Student: The target is a bacterial flavodoxin, with this sequence: MKNLILKSALLLAAGVFMSQATFAKSLTIYFSRADENYGVGYVKEGNTAKLAKIIAEKTGSDLHEISPVTAYPKQYKAATEVARTEKENNARPDYKTDLVSVDEYDTVYIGSPVWWGDMPMVMYTFLEKNSLDGKKIYPFVTHEGSGLSAIDLRLQSMFKNAKVGKALVMKGQLAQKANDEVKDEVDEWLKEIGK

The starting design is a 79-residue minibinder: MLDIEFDEEDRKTLRRIIAFAEQEMGDKPFVRNQWKIFARRVGLDGEDDEVLEAFVEAFLEFAASEGKDMTKYVNLDAD

Co-folded model of the target and the binder:
Amino acid sequence: MKNLILKSALLLAAGVFMSQATFAKSLTIYFSRADENYGVGYVKEGNTAKLAKIIAEKTGSDLHEISPVTAYPKQYKAATEVARTEKENNARPDYKTDLVSVDEYDTVYIGSPVWWGDMPMVMYTFLEKNSLDGKKIYPFVTHEGSGLSAIDLRLQSMFKNAKVGKALVMKGQLAQKANDEVKDEVDEWLKEIGK
Amino acid sequence: MLDIEFDEEDRKTLRRIIAFAEQEMGDKPFVRNQWKIFARRVGLDGEDDEVLEAFVEAFLEFAASEGKDMTKYVNLDAD
């Protein structure tokens, strides 16, 4: 009893002091393409970006974007052709981000559209430079009918000591709405992964 | 010793793992920590060594029942 009470008092004091410095940090990191998208026309903010913002708000995670140095074409069909060539060549397009380091995060929500059954190649540029090994990884993807494909398994293969959990899989047209239905699906997913 | 049974959702998960290994792993095995994650995906405690080894054996038997020899993708001696 005394040790439990003492531990409780020390935990409260440490918790108050440490609440500013030692909270487990979560990261939401994503790539998204605006402009012409399937079934929604030209948009100022891409499907994945809208979903990422909802996830970051609900989780309190830090939100950062992976931005390609070379912009994809604005027209959907042209962008899909560039994406296909990048995948076929196993390209590593350059990116920029305001994220300094992944080291302080134990939980990462990682998002992209599904392009040709995979993450866009710019995501692999990021992942090869910023190892997520040993972390909890929760993918979220927007797609136009292909679903998740093997993206979760590819992440698990890249990061042998990571825990790649259940992905959120959402059609881009729905994600673009960013409405109560989308927010409810994010809530349900977060509950399923224990967040 | 342990008799692991897979329901239909488990079997769908195992087929995804088999397909991924055949298409993407080449000759590289999954290591012990990856098998722990796969065990958890079908509701098993992969941190229990006896459960993990039974899971891998059951996975190999399931794969064989589907016409697949997955033995080269198992390396429980590496992390």

Where does it sit?

Tutor: Against the target helix carrying Asp152, Leu153, Arg154, Gln156 and Ser157, and the loops on either side. All the structures and binding outcomes here are computed rather than measured. Each variant is compared with the incumbent, the best design so far.

Student: What does swapping the binder's phenylalanine 20 to methionine do?

Tutor: It is predicted to weaken binding. Phe20, in the first helix, rests against the target's Ala150, Leu153, Arg154 and Ser157. The variant cannot be placed reliably, so I can only suggest that a flexible chain replaces a flat ring poorly.

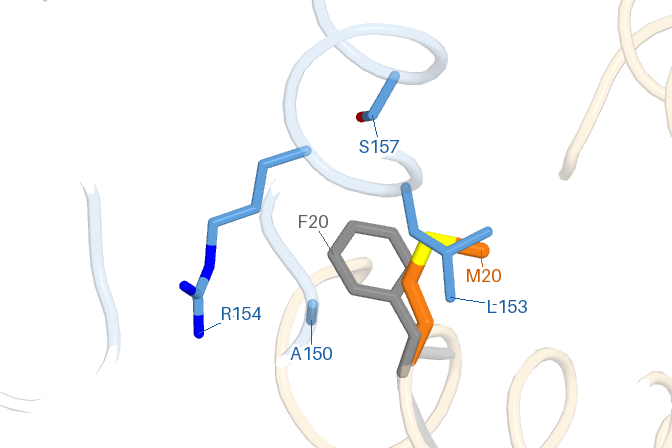
Phenylalanine 20 to methionine, overlaid on the earlier pose, with the old side chain gray, the new one orange, and target Ala150, Leu153, Arg154 and Ser157 blue. Dashes in these pictures mark polar contacts in a single prediction; a bond that most other predictions lack is treated as absent in the text.

Student: And phenylalanine 20 to tyrosine?

Tutor: That ranks lower, and its placement is uncertain. The ring survives, so the added hydroxyl may be hard to accommodate.

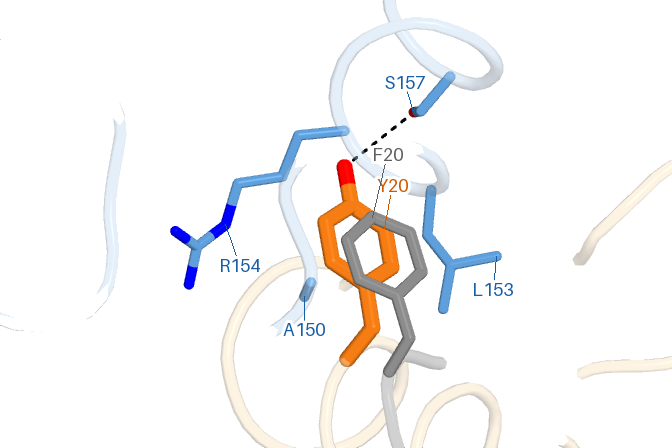
Phenylalanine 20 to tyrosine, with target Ala150, Leu153, Arg154 and Ser157.

Student: What about arginine 40 to glutamate, in the second helix?

Tutor: Predicted affinity increases greatly, making this the incumbent. Arg40 has no stable target partner, whereas Glu40 forms a salt bridge with the target's Lys163. Negative charge plausibly suits that neighbourhood better. The binder's Asn33 also shifts its hydrogen bonding from target Asn161 to the backbone of Lys160 and Ala162, while binder Gln34 loses its hydrogen bond to Gln156 and its contact with Lys160.

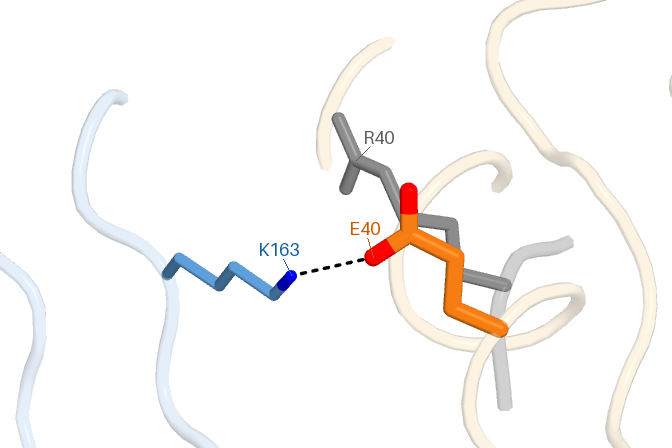
Arginine 40 to glutamate, with target Lys163.

Student: Isoleucine 37 to leucine?

Tutor: The swap is predicted to be very harmful. Ile37, in the second helix, lies against the target's Gln156 and Lys163. Leucine gives no dependable pose; since it is the same size, the position of the branch may matter.

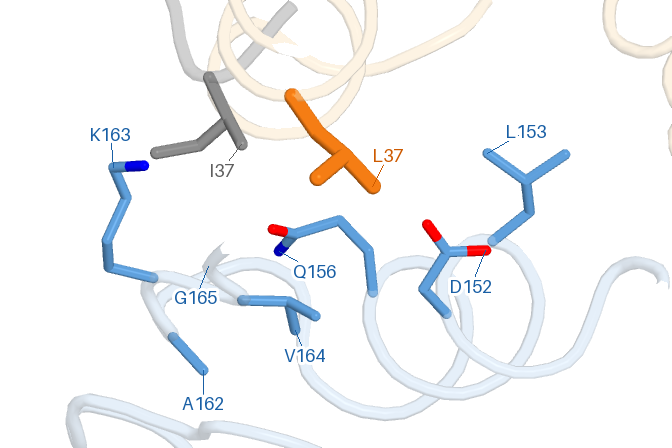
Isoleucine 37 to leucine, with target residues including Gln156 and Lys163.

Student: Arginine 41 to tryptophan?

Tutor: This is predicted to strengthen binding and is carried forward. Arg41, also in the second helix, forms a salt bridge with target Asp152. Trp41 gives that up but keeps a hydrogen bond to the backbone of Val164 and lies against Asp152, Leu153 and Val164. The broader packing probably outweighs the lost charge pair. The binder's Gln34 also recovers its hydrogen bond to target Gln156.

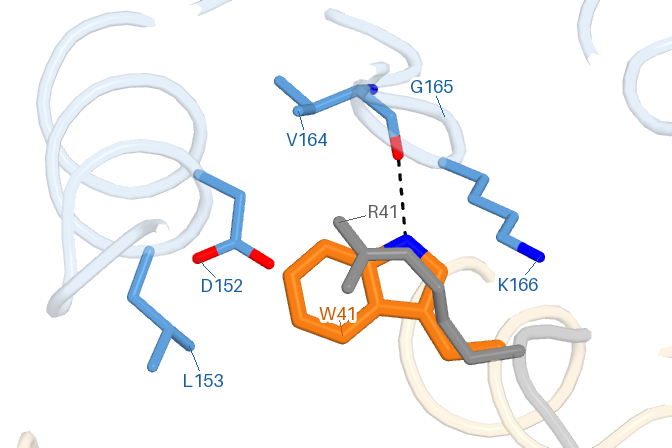
Arginine 41 to tryptophan, near target Asp152, Leu153 and Val164.

Student: Isoleucine 37 to histidine?

Tutor: Predicted affinity decreases sharply. His37 still meets the target's Gln156 and Lys163 and adds a hydrogen bond to the Ala162 backbone. However, binder Asn33 loses its bonds to Lys160 and Ala162, so histidine may gain its contact at a neighbour's expense.

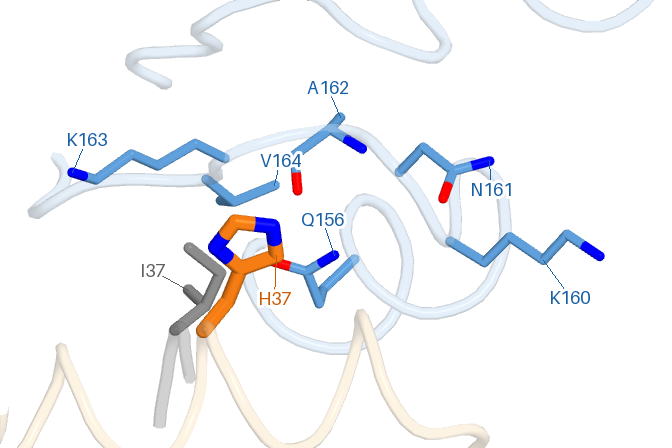
Isoleucine 37 to histidine, near target Gln156, Ala162 and Lys163.

Student: How does glutamine 34 to tryptophan fare?

Tutor: It ranks far lower. From the second helix, Gln34 hydrogen-bonds to the backbone of target Gln156 and touches Lys160. No trustworthy pose emerges for tryptophan, which may simply be too bulky here.

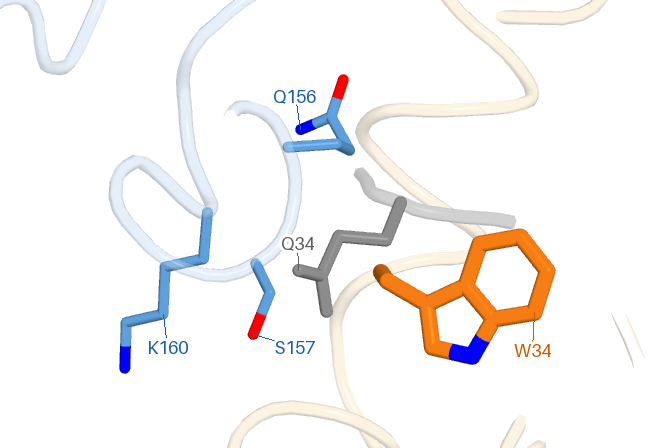
Glutamine 34 to tryptophan, overlaid on the earlier pose, with target Gln156, Ser157 and Lys160.

Student: Phenylalanine 20 to tryptophan?

Tutor: That is predicted to weaken binding greatly. Trp20 keeps the incumbent's contacts with target Leu153, Arg154 and Ser157 and also reaches Ala150. But binder Arg16 comes off Leu153, and Gln34 loses its backbone hydrogen bond, suggesting that the larger ring disturbs the surrounding fit.

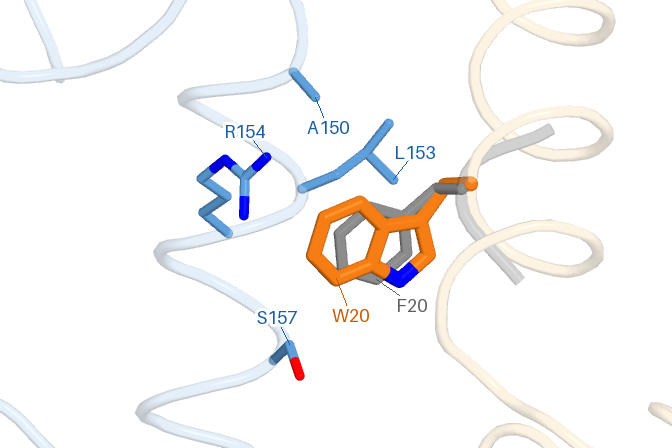
Phenylalanine 20 to tryptophan, with target Ala150, Leu153, Arg154 and Ser157.

Student: What about glutamate 24 to aspartate together with tryptophan 41 to arginine?

Tutor: The pair ranks far lower. Asp24, in the first helix, keeps the salt bridge to target Arg154 but loses glutamate's packing there. Arg41 pairs with target Asp152 without tryptophan's other contacts, and binder Gln34 lets go of Gln156. The earlier comparison at 41 suggests arginine explains some of the drop; aspartate's share is unclear.

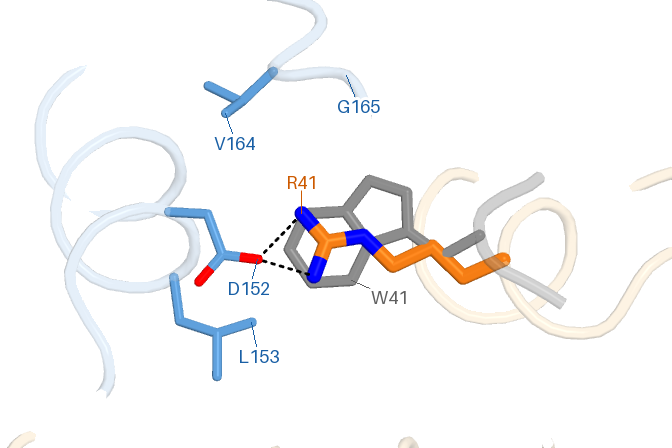
Tryptophan 41 to arginine, near target Asp152, Leu153 and Val164.

Student: Arginine 16 to glutamine with glutamate 24 to arginine?

Tutor: Together they are predicted to be very harmful. Arg16, in the first helix, pairs with target Asp152, hydrogen-bonds to the Ser149 backbone and touches Leu153. Gln16 makes no lasting contact. The binder adopts a different pose, with Arg24 taking over Ser149 and Asp152 instead of meeting Arg154. That patch may attract an arginine, though neither swap can be blamed alone.

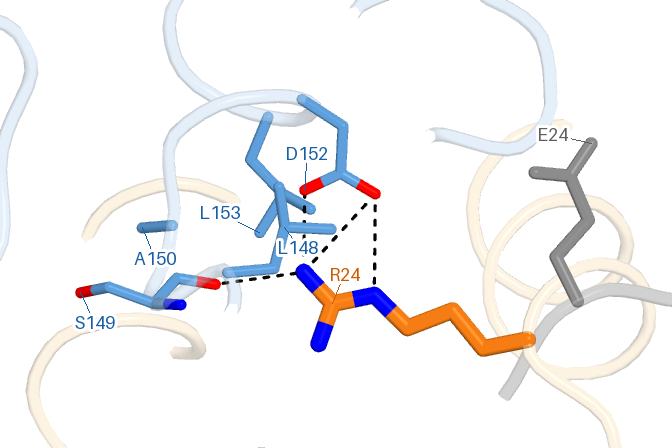
Glutamate 24 to arginine, with the old binder overlaid on the new pose, near target Ser149, Asp152 and Leu153.

Student: And arginine 16 to methionine by itself?

Tutor: Predicted affinity decreases steeply. Met16 still touches target Leu153 but loses the salt bridge and hydrogen bond, which suggests that arginine's charged tip is what matters.

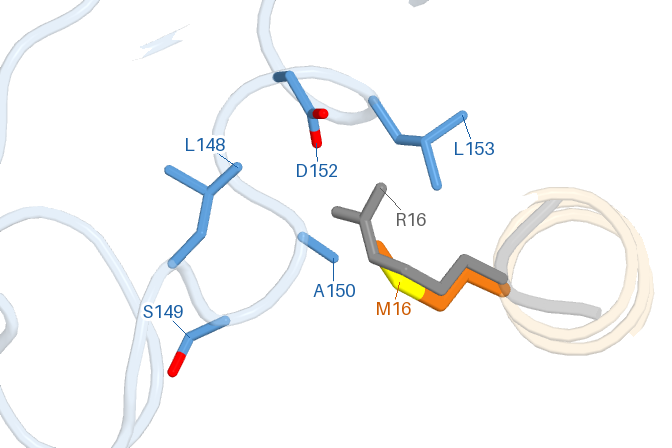
Arginine 16 to methionine, near target Ser149, Asp152 and Leu153.

Student: Phenylalanine 20 to aspartate plus tryptophan 41 to glutamate?

Tutor: This variant ranks far lower, and its binding geometry is unresolved. Both rings beside target Leu153 become acids, which could cost nonpolar packing and repel Asp152, but their effects cannot be separated.

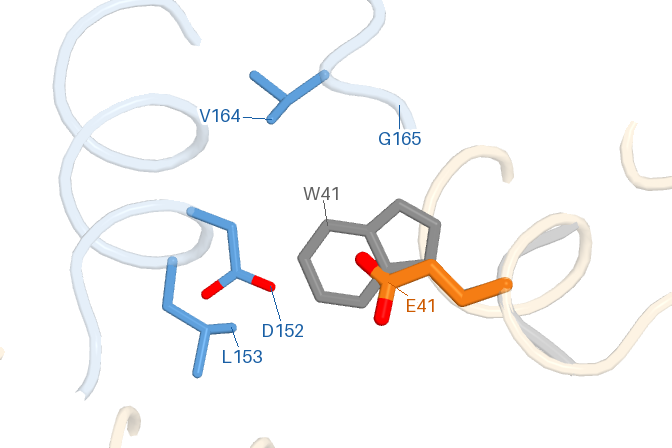
Tryptophan 41 to glutamate, overlaid on the earlier pose, near target Asp152, Leu153 and Val164.

Student: Glutamate 24 to asparagine with tryptophan 41 to lysine?

Tutor: They are predicted to weaken binding substantially. Asn24 offers target Arg154 only a hydrogen bond. Lys41 pairs with target Asp152 but leaves Leu153 and Val164, and binder Gln34 loses Gln156. The new salt bridge apparently cannot cover the combined losses.

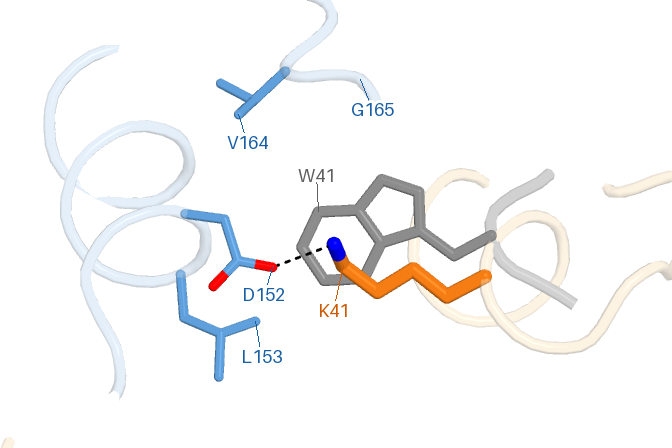
Tryptophan 41 to lysine, near target Asp152, Leu153 and Val164.

Student: Phenylalanine 20 to valine with phenylalanine 38 to tyrosine?

Tutor: There is a large decrease in predicted affinity. In the incumbent both rings touch target Leu153, one from each helix. Shrinking one and making the other more polar may spoil that packing, but there is no reliable pose to confirm it.

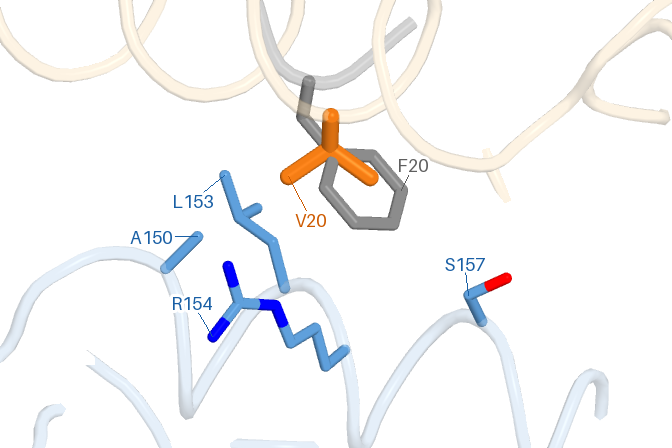
Phenylalanine 20 to valine, with target Ala150, Leu153, Arg154 and Ser157.

Student: Valine 31 to isoleucine with isoleucine 37 to valine?

Tutor: The combination is predicted to be helpful and becomes the incumbent. Ile31, in a loop, still touches target Lys160, and Val37 still meets Gln156 and Lys163. The salt bridge to Lys163 passes from the binder's Glu40 to its loop residue Glu47. These contacts do not clearly explain the gain, and neither swap can take sole credit.

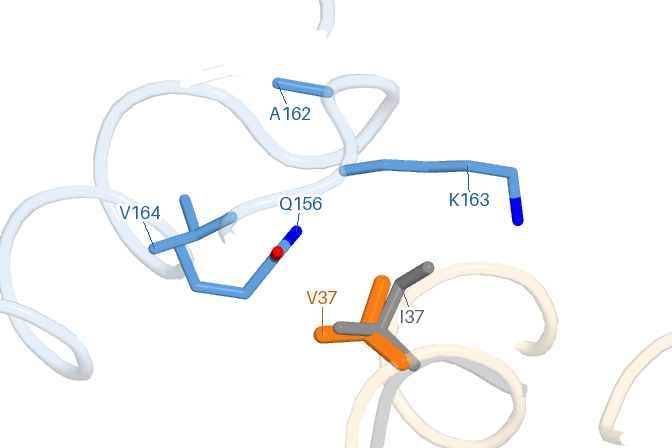
Isoleucine 37 to valine, with target Gln156, Ala162, Lys163 and Val164.

Student: Glutamine 34 to glutamate?

Tutor: Predicted affinity is about unchanged, so the incumbent stays. Glu34 still touches target Gln156 and Lys160, trading the backbone hydrogen bond to Gln156 for a salt bridge with Lys160. The two may roughly cancel.

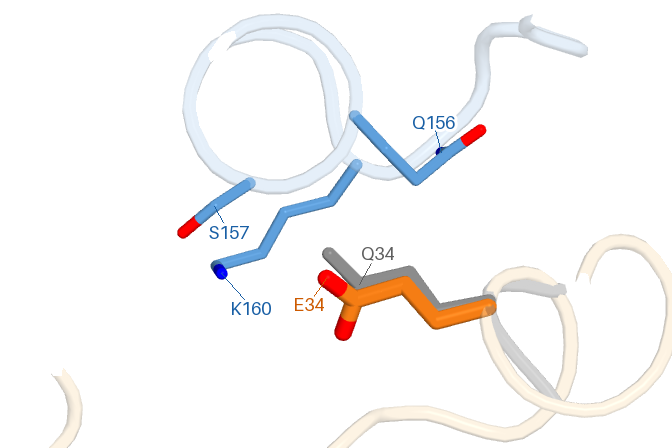
Glutamine 34 to glutamate, with target Gln156, Ser157 and Lys160.

Student: Which design ranks highest overall?

Tutor: The one carrying Ile31, Val37, Glu40 and Trp41, whose modelled interface is confident. It ranks far above the start and reads: MLDIEFDEEDRKTLRRIIAFAEQEMGDKPFIRNQWKVFAEWVGLDGEDDEVLEAFVEAFLEFAASEGKDMTKYVNLDAD

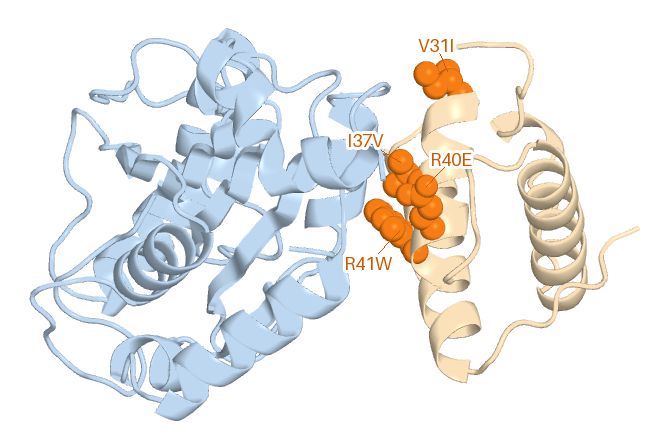
The final complex, with the target pale blue, the binder pale orange and side chains that differ from the start as orange spheres.

Student: So what does this target want from a binder?

Tutor: The predictions favor aromatic packing around the target's Leu153, supplied by the binder's Phe20, Phe38 and Trp41. Around that they favor complementary charges: Arg16 for target Asp152, an acid near target Lys163, and probably Glu24 for target Arg154, although positions 24 and 38 change only in paired swaps. Position 37 appears to suit a beta-branched side chain, isoleucine or valine, the latter seen alongside Ile31. Asn33 bonds to the target's loop backbone, and position 34 accepts glutamine or glutamate.

They disfavor methionine, tyrosine or tryptophan at 20, leucine or histidine at 37, tryptophan at 34, arginine at 40, and losing the arginine at 16 or the ring at 41. They also caution against an added contact that displaces existing hydrogen bonds.